User: The target is a ribosomal protein eL8/eL30/eS12/Gadd45 domain-containing protein from the TACK group.

Target sequence: MSVVKKIEDVLPVISRTGKIVFGRNNVLWALKYEPNKIKLILLSKNTPPGLEEEISKILSRKELPIKVLKSRKSNLELGSLCRRPHSVSVVAIYDFGSAPLDEEVLNV

Starting nanobody: QVQLVESGGGLVQAGGSLRLSCAVSGRVTLQNVFGWFRQAPGKEREFVATIDWLRGNTNYADSVKGRFTISRDTAKNMVFLQMNSLKIEDTALYYCAVAPIAPLYPEDFEYGYKYWGQGTQVTVSS

Structure prediction before any mutation:
Amino acid sequence: MSVVKKIEDVLPVISRTGKIVFGRNNVLWALKYEPNKIKLILLSKNTPPGLEEEISKILSRKELPIKVLKSRKSNLELGSLCRRPHSVSVVAIYDFGSAPLDEEVLNV
Amino acid sequence: QVQLVESGGGLVQAGGSLRLSCAVSGRVTLQNVFGWFRQAPGKEREFVATIDWLRGNTNYADSVKGRFTISRDTAKNMVFLQMNSLKIEDTALYYCAVAPIAPLYPEDFEYGYKYWGQGTQVTVSS
Repeated sequence: MSVVKKIEDVLPVISRTGKIVFGRNNVLWALKYEPNKIKLILLSKNTPPGLEEEISKILSRKELPIKVLKSRKSNLELGSLCRRPHSVSVVAIYDFGSAPLDEEVLNV
Repeated sequence: QVQLVESGGGLVQAGGSLRLSCAVSGRVTLQNVFGWFRQAPGKEREFVATIDWLRGNTNYADSVKGRFTISRDTAKNMVFLQMNSLKIEDTALYYCAVAPIAPLYPEDFEYGYKYWGQGTQVTVSS
């Protein structure tokens, strides 16, 4: 059984060497005005259900093939992984930078 | 709100085949992931297979890989589990479940799967 690095395990590297957008308003704006820049969206375990539904509606309405994954990490833990002093319920990843990701994680 | 109803369970001889169906009613989105889980008496519920609604990408537990096939019919809002080469240890109550957003760990039934069916019994005899 191989050990597969998950996106949440490499978020600090992505935040440092790549490009992310975080927070409800910023991610919803990105979905509306520059969705082609988004590679993947990661939600905290405790993301408000209304935010989950809103993201799903936009993706379906615009037929955007953006992968959305739900983390096991709380919004406080995701904030820490993104190297922020506050909680983060949603992250949109634009560029993975130098993150050592397994191809299977990206295709999930 | 999504409702799931499993069917197709029954008694089958070892080595035989069975096809389970999961009828999905309510609102299905492209981000949904559907899964089959099973629970034998006295055991913990375990992951069997998942399929994402958008792309049809599948994932299987090692114990069923090569024997079971999960599929979906997006026109009929159905999810299926084709079970071949059945073994006595496959005897269990089989549940269909849906995660509104794909869980990063789809085998972990304790998070992400919001709606569950009542289950259909599969019994494999020697």

All structures and outcomes here come from computed predictions, not measurements. What happens in the first trial, A102F/D108Y?

Expert: Predicted binding is greatly reduced. Binder Ala102 originally makes a backbone hydrogen bond with target strand residue Lys70, and binder Asp108 forms a salt bridge with target Arg72. Phenylalanine may crowd the strand, and tyrosine lacks aspartate's charge. The variant cannot be placed reliably, so its contacts are unknown. The starting nanobody remains the working design.

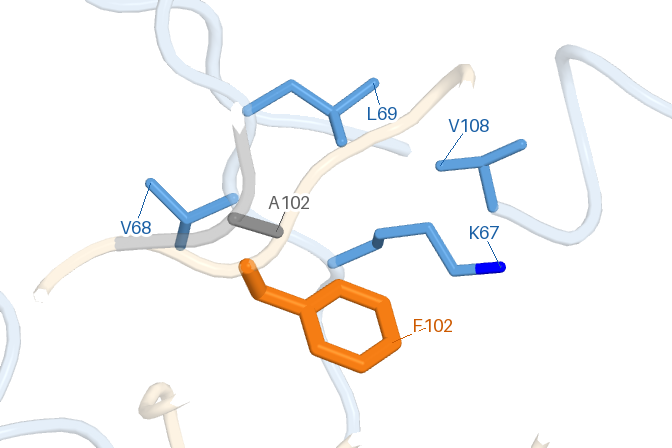
A102F is overlaid on the earlier pose near target Lys67, Val68 and Leu69, with the old side chain gray, the new one orange and target residues blue. Throughout, dashed lines are the polar contacts of just the one model drawn; a bond that most other predictions lack is treated as absent in the text.

User: What about Y105D/Y111E?

Expert: This pair is predicted to impair binding severely. Both tyrosines, in the binder's CDR3 loop, rest against target Arg72, and Tyr105 also contacts target Lys6 and hydrogen-bonds to Glu8. No dependable pose emerges, but losing aromatic surface and bringing negative charge near Glu8 could both hurt. Neither mutation is kept.

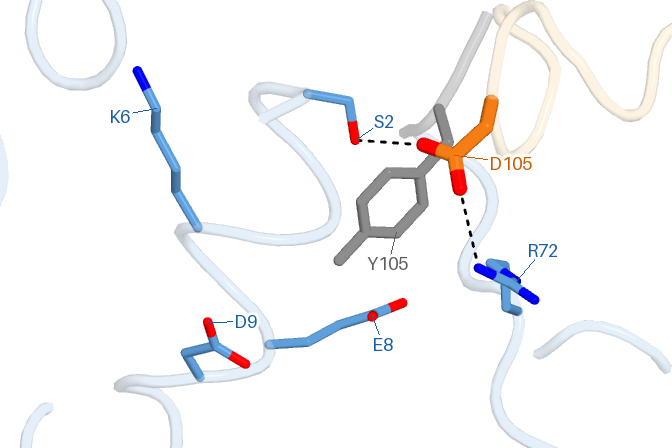
Y105D is shown with target Lys6, Glu8, Asp9 and Arg72.

User: How does I101M/Y105H fare?

Expert: The predicted effect is strongly negative, and the pair is dropped. Binder Ile101 lies against target Leu43, Glu52 and the strand from Val68 to Lys70. Flexible methionine may fit this partly hydrophobic patch less snugly, while histidine may miss the tyrosine's hydrogen bond to target Glu8. The new arrangement is too uncertain to tell.

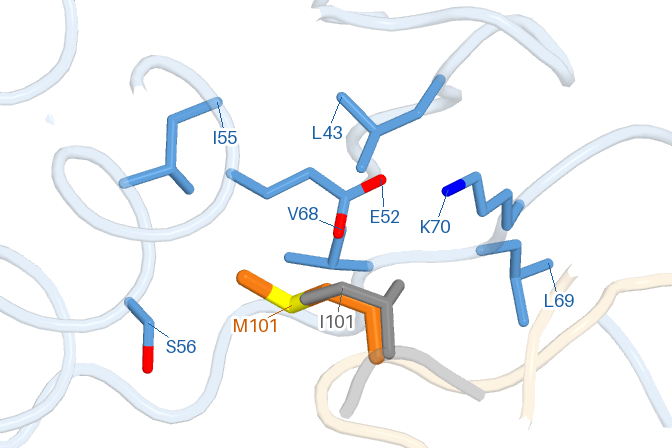
I101M appears beside target Leu43, Glu52, Val68 and Lys70.

User: And L30Y/P103K?

Expert: Predicted binding is sharply reduced, so the working design stands. Binder Leu30 in CDR1 only grazes target Ser60, as binder Pro103 does target Lys70. Such light contacts don't explain the result, and the variant has no trustworthy pose. Proline's rigid backbone may help shape CDR3.

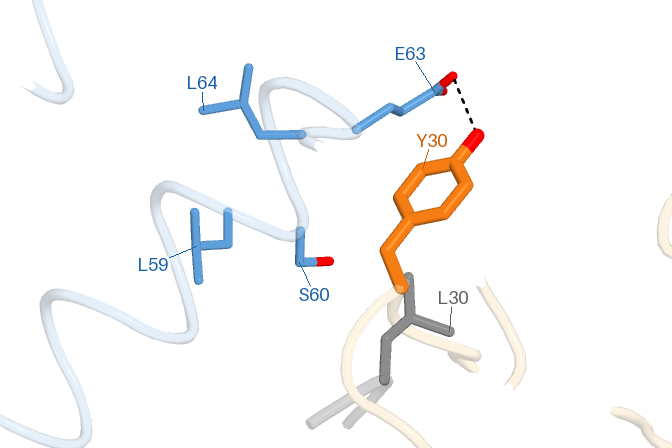
L30Y is drawn with target Leu59, Ser60, Glu63 and Leu64.

User: What does P103F/L104N do?

Expert: It is predicted to impair binding greatly and is discarded. Binder Leu104 nestles against target Lys6, Ile7 and Glu8, with backbone hydrogen bonds to Lys6 and Lys70. Polar asparagine may suit this site poorly, and losing the neighbouring proline may loosen the loop, though the new contacts are unresolved.

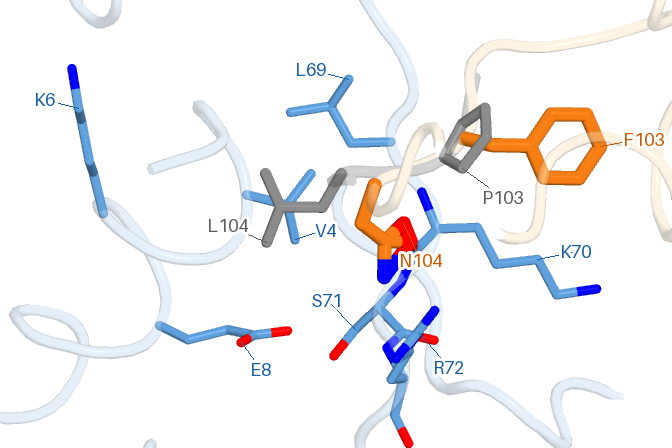
L104N and P103F are shown near target Lys6, Glu8 and Leu69 through Arg72.

User: What comes of Q31I/L104F?

Expert: Predicted binding is much reduced, and neither mutation carries forward. Binder Gln31 in CDR1 sits against target Leu59 and Val68, and isoleucine removes its polar tip. Phenylalanine may be too bulky where binder Leu104 approaches the target backbone. Without a credible pose, either could be responsible.

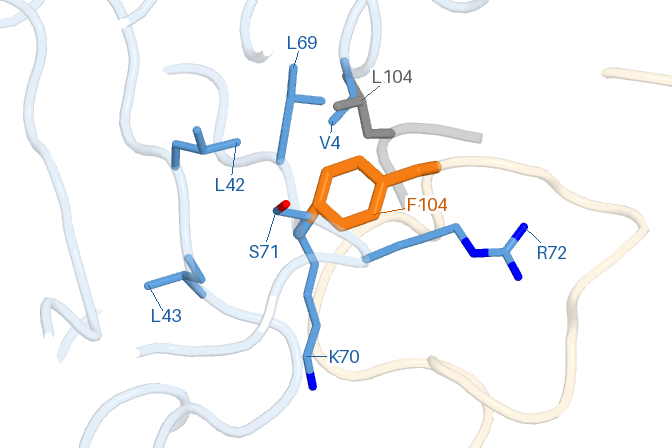
L104F appears with target Val4, Leu42, Leu69 and Ser71.

User: How about L104V/Y111F?

Expert: Predicted binding is improved, and this becomes the working design. Binder Val104 retains the packing against target Lys6, Ile7 and Glu8 and the backbone bond to Lys70, and adds Leu69 and Ser71. Binder Phe111 reaches target Lys45, Lys70 and Ser71 as well as Arg72.

Elsewhere, binder Gln31 gains a hydrogen bond to the target Val68 backbone, and binder Asp52 a salt bridge with target Lys67. Binder Tyr105 loses its bond to target Glu8 and its contact with Arg72. Slightly smaller hydrophobic side chains may let CDR3 settle closer to the strand, although neither mutation can be credited alone.

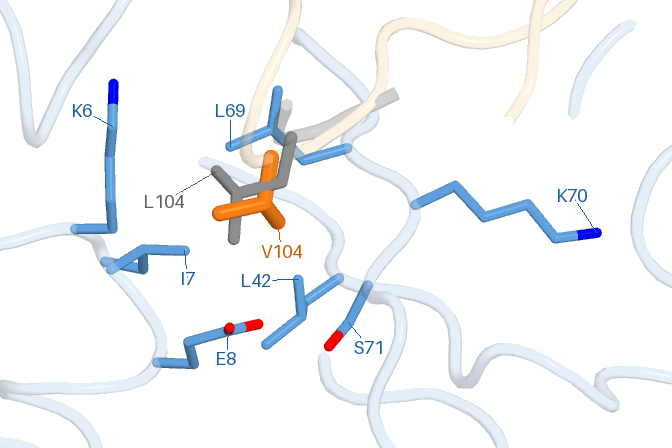
L104V is shown among target Lys6, Ile7, Glu8, Leu69 and Ser71.

User: What happens with R55Y/N59D?

Expert: The predicted effect is large and negative, so both are dropped. In CDR2, binder Arg55 hydrogen-bonds to the target Pro65 backbone, while binder Asn59 brushes target Glu104. Aspartate might repel that glutamate, or tyrosine might fit poorly beside the target loop, but the variant's placement is unreliable.

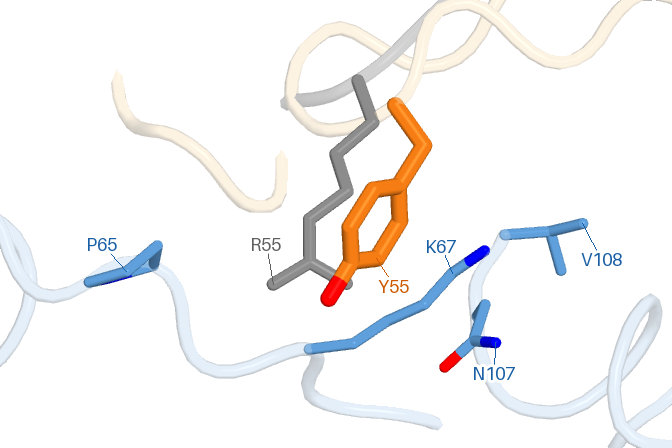
R55Y is drawn near target Pro65, Lys67, Asn107 and Val108.

User: And D52N/A102V?

Expert: These mutations are predicted to impair binding heavily and are not kept. Asparagine removes the charge that pairs binder Asp52 with target Lys67. Branched valine may obstruct the backbone bond between binder Ala102 and target Lys70. No clear pose is available to check either idea.

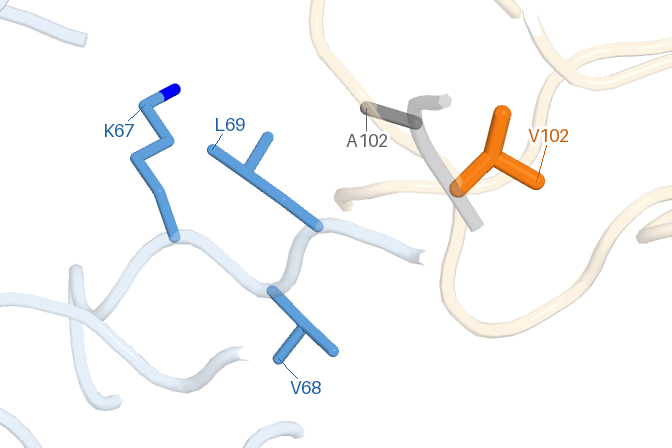
A102V appears alongside target Lys67, Val68 and Leu69.

User: What is the result of L54Q/D108Y?

Expert: Predicted binding is greatly reduced, leaving the working design as it is. Binder Leu54 leans on target Pro65, a nonpolar contact that glutamine probably suits less well. Tyrosine also cannot replace binder Asp108's salt bridge to target Arg72. Where the new side chains sit is uncertain.

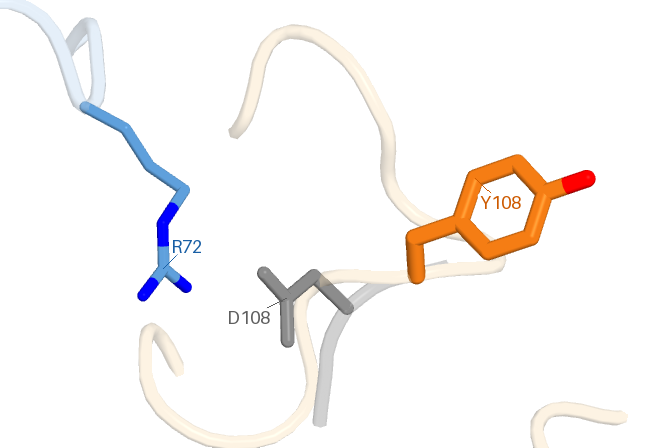
D108Y is overlaid on the earlier pose beside target Arg72.

User: How does L54V/N57A turn out?

Expert: It has a strongly negative predicted effect and is set aside. Valine may be too short to reach target Pro65 as binder Leu54 does. Binder Asn57 only skims target Asn107 and Val108, though it could influence CDR2's shape. The modelled complex is too doubtful to say more.

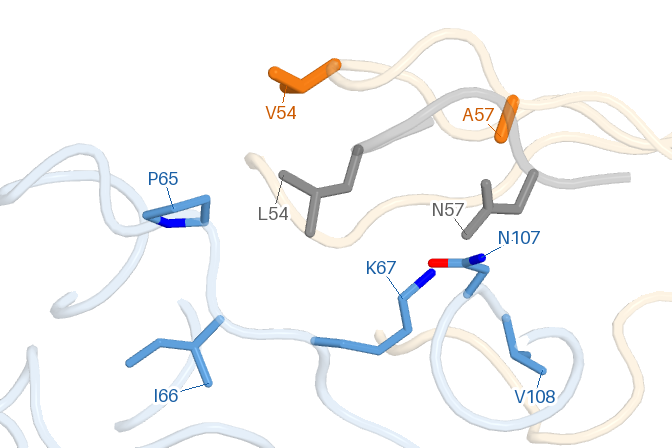
N57A and L54V are shown with target Pro65, Lys67, Asn107 and Val108.

User: What about P103L/Y105N?

Expert: Predicted binding is steeply reduced, so neither is retained. Binder Pro103 has only glancing contact with target Leu69 and Lys70, and binder Tyr105 now rests on target Lys6. The variant finds no convincing pose, perhaps because it gives up both loop rigidity and aromatic packing.

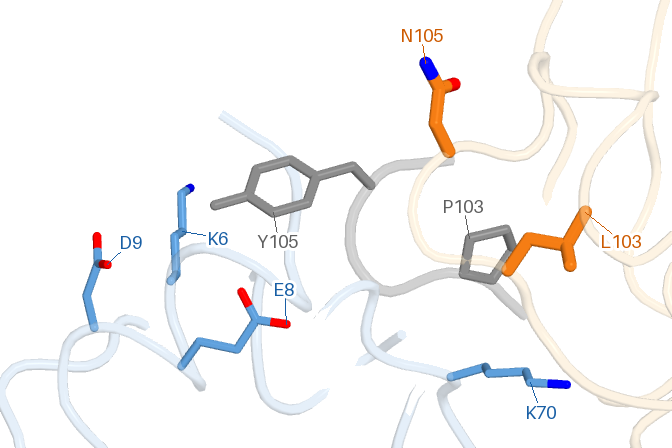
Y105N and P103L appear near target Lys6, Glu8, Asp9 and Lys70.

User: What does L54M/R55H do?

Expert: It is predicted to improve binding, and both mutations join the working design. Binder Met54 keeps leucine's contact with target Pro65 and extends to Ile66. Binder His55 gives up arginine's hydrogen bond to the Pro65 backbone and makes no persistent target contact. Methionine's longer nonpolar chain may outweigh that loss, but the trial does not separate the two effects.

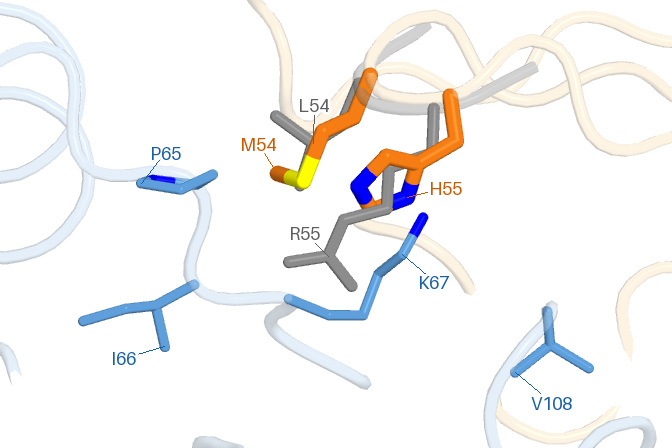
L54M and R55H are drawn with target Pro65, Ile66, Lys67 and Val108.

User: And N59L/D108K?

Expert: The predicted effect is strongly negative, and the pair is rejected. Replacing binder Asp108 with lysine probably turns attraction to target Arg72 into repulsion. Binder Asn59 scarcely meets target Asn107, but with the new contacts undetermined, leucine cannot be cleared of a role.

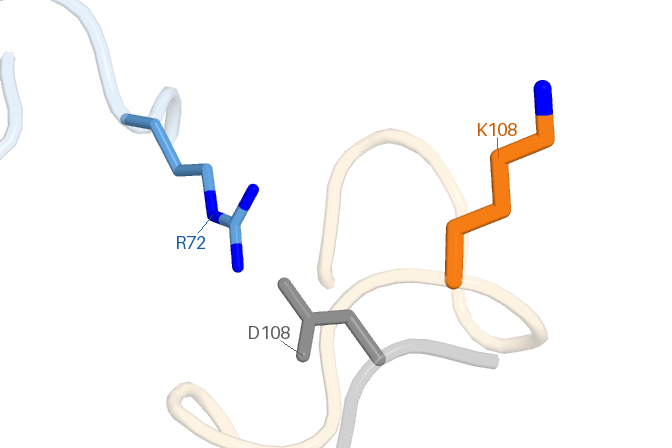
D108K is superimposed on the earlier pose next to target Arg72.

User: How does M54L/Y105D fare?

Expert: Predicted binding is greatly reduced, so binder Met54 and Tyr105 stay. Leucine still touches target Pro65 but loses Ile66. Aspartate keeps contact with target Lys6 and even forms a salt bridge to it. That charge pair may not repay the lost packing, or the cost of placing an acid near target Glu8 and Asp9.

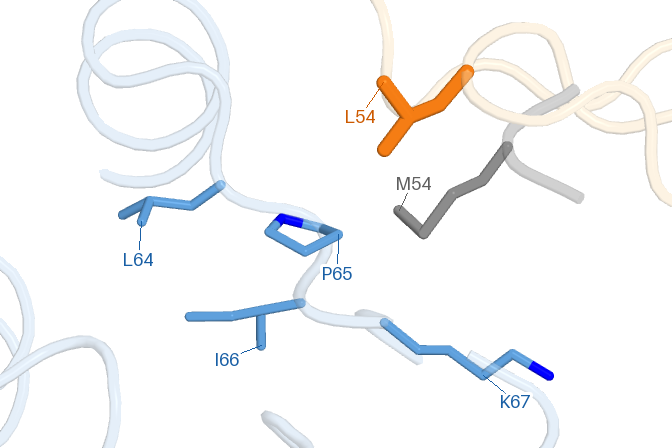
M54L is shown beside target Leu64, Pro65, Ile66 and Lys67.

User: What comes of I101A/D108Y?

Expert: The pair is predicted to impair binding severely and is dropped. Alanine is probably too small to cover target Glu52 and Val68 through Lys70 as binder Ile101 does, and tyrosine removes the charge facing target Arg72. The resulting binding geometry is unclear.

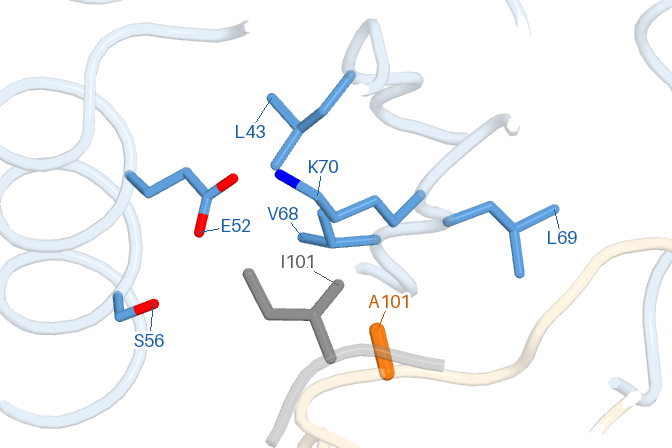
I101A is overlaid on the earlier pose near target Leu43, Glu52, Val68 and Lys70.

User: What about M54V/A102W?

Expert: Predicted binding is much reduced, and the working design holds. Valine shortens binder Met54's reach toward target Pro65 and Ile66, while tryptophan adds great bulk where binder Ala102 bonds to the target Lys70 backbone. Lost packing and crowding are both plausible, though no firm pose supports either.

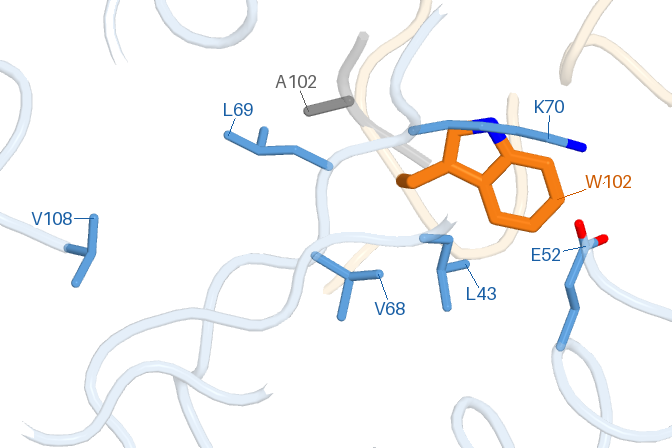
A102W appears among target Leu43, Glu52, Val68, Leu69 and Lys70.

User: And A102Y/F111G?

Expert: The predicted effect is large and negative, so neither is adopted. Tyrosine may disturb the backbone pairing of binder Ala102 with target Lys70. Glycine removes the ring that binder Phe111 lays against target Lys45 and Lys70 through Arg72. The variant's own contacts cannot be assigned.

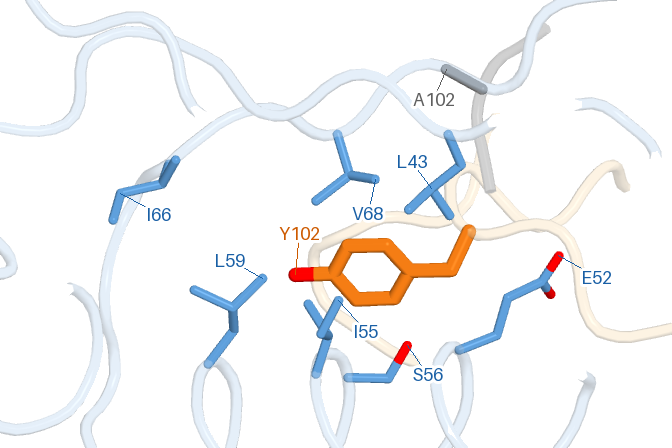
A102Y is superimposed on the earlier pose near target Leu43, Glu52, Ile55 and Val68.

User: What happens with Q31Y/M54Y?

Expert: Predicted binding is sharply reduced, and the pair is discarded. Binder Gln31 hydrogen-bonds to the backbone of target Ile66 and Val68, whereas Tyr31 merely grazes target Ser56. The nanobody shifts, with its Tyr54 meeting target Ser60 instead of Pro65 and Ile66.

Binder Thr29, Leu30 and His55 pick up contacts with target Ser60, Lys57 and Leu64, respectively. However, binder Asp52 loses its salt bridge to target Lys67, and binder Val104 its packing against target Lys6. The larger rings may force a less complementary fit.

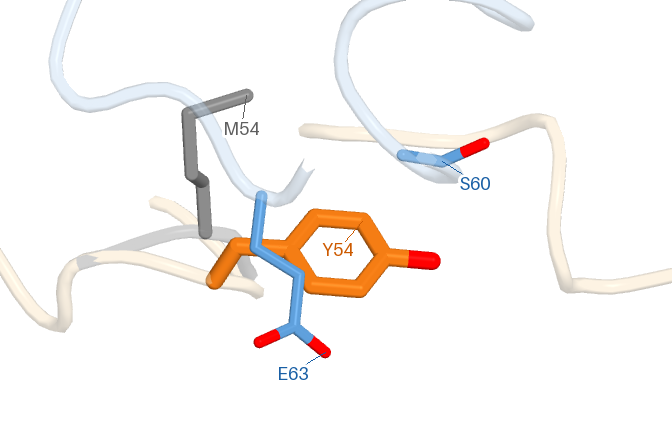
M54Y is shown near target Ser60 and Glu63, with the old binder overlaid on the new pose.

User: Which design is best overall?

Expert: The working design carrying L54M/R55H/L104V/Y111F is best, with improved predicted binding over the start and a confidently modelled interface.

Its sequence: QVQLVESGGGLVQAGGSLRLSCAVSGRVTLQNVFGWFRQAPGKEREFVATIDWMHGNTNYADSVKGRFTISRDTAKNMVFLQMNSLKIEDTALYYCAVAPIAPVYPEDFEFGYKYWGQGTQVTVSS

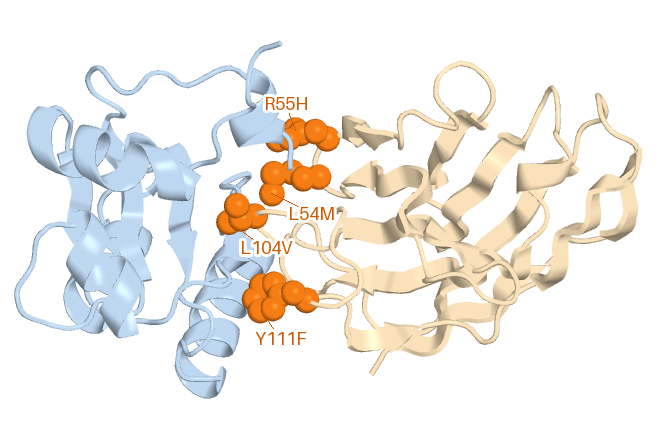
The whole final complex has the target in pale blue, the binder in pale orange and side chains that differ from the start as orange spheres.

User: What does this target want from a binder?

Expert: The predictions favor a CDR3 fitted closely along the target strand from Val68 to Ser71, with binder positions 102 and 104 making backbone bonds to target Lys70. Because mutations come in pairs, individual preferences are inferences. In the binder, they point to branched hydrophobic Ile101, small Ala102, rigid Pro103 and compact Val104. Around these, aromatic Tyr105 covers target Lys6, while binder Phe111 and acidic Asp108 meet target Arg72.

The other loops hold the adjoining target stretch from Pro65 to Val68. Binder Gln31 supplies an amide for bonding to its backbone, Met54 a long nonpolar chain, and Asp52 a negative charge opposite target Lys67. Binder Asn57 and Pro106 add contacts with target Asn107 and Val108, respectively.

The predictions disfavor variants that enlarge binder position 102, remove the acid at 52 or 108, replace Pro103 or Tyr105, or strip the ring from 111. Modest hydrophobic adjustments that preserve the backbone pairing and existing salt bridges appear to suit this surface best.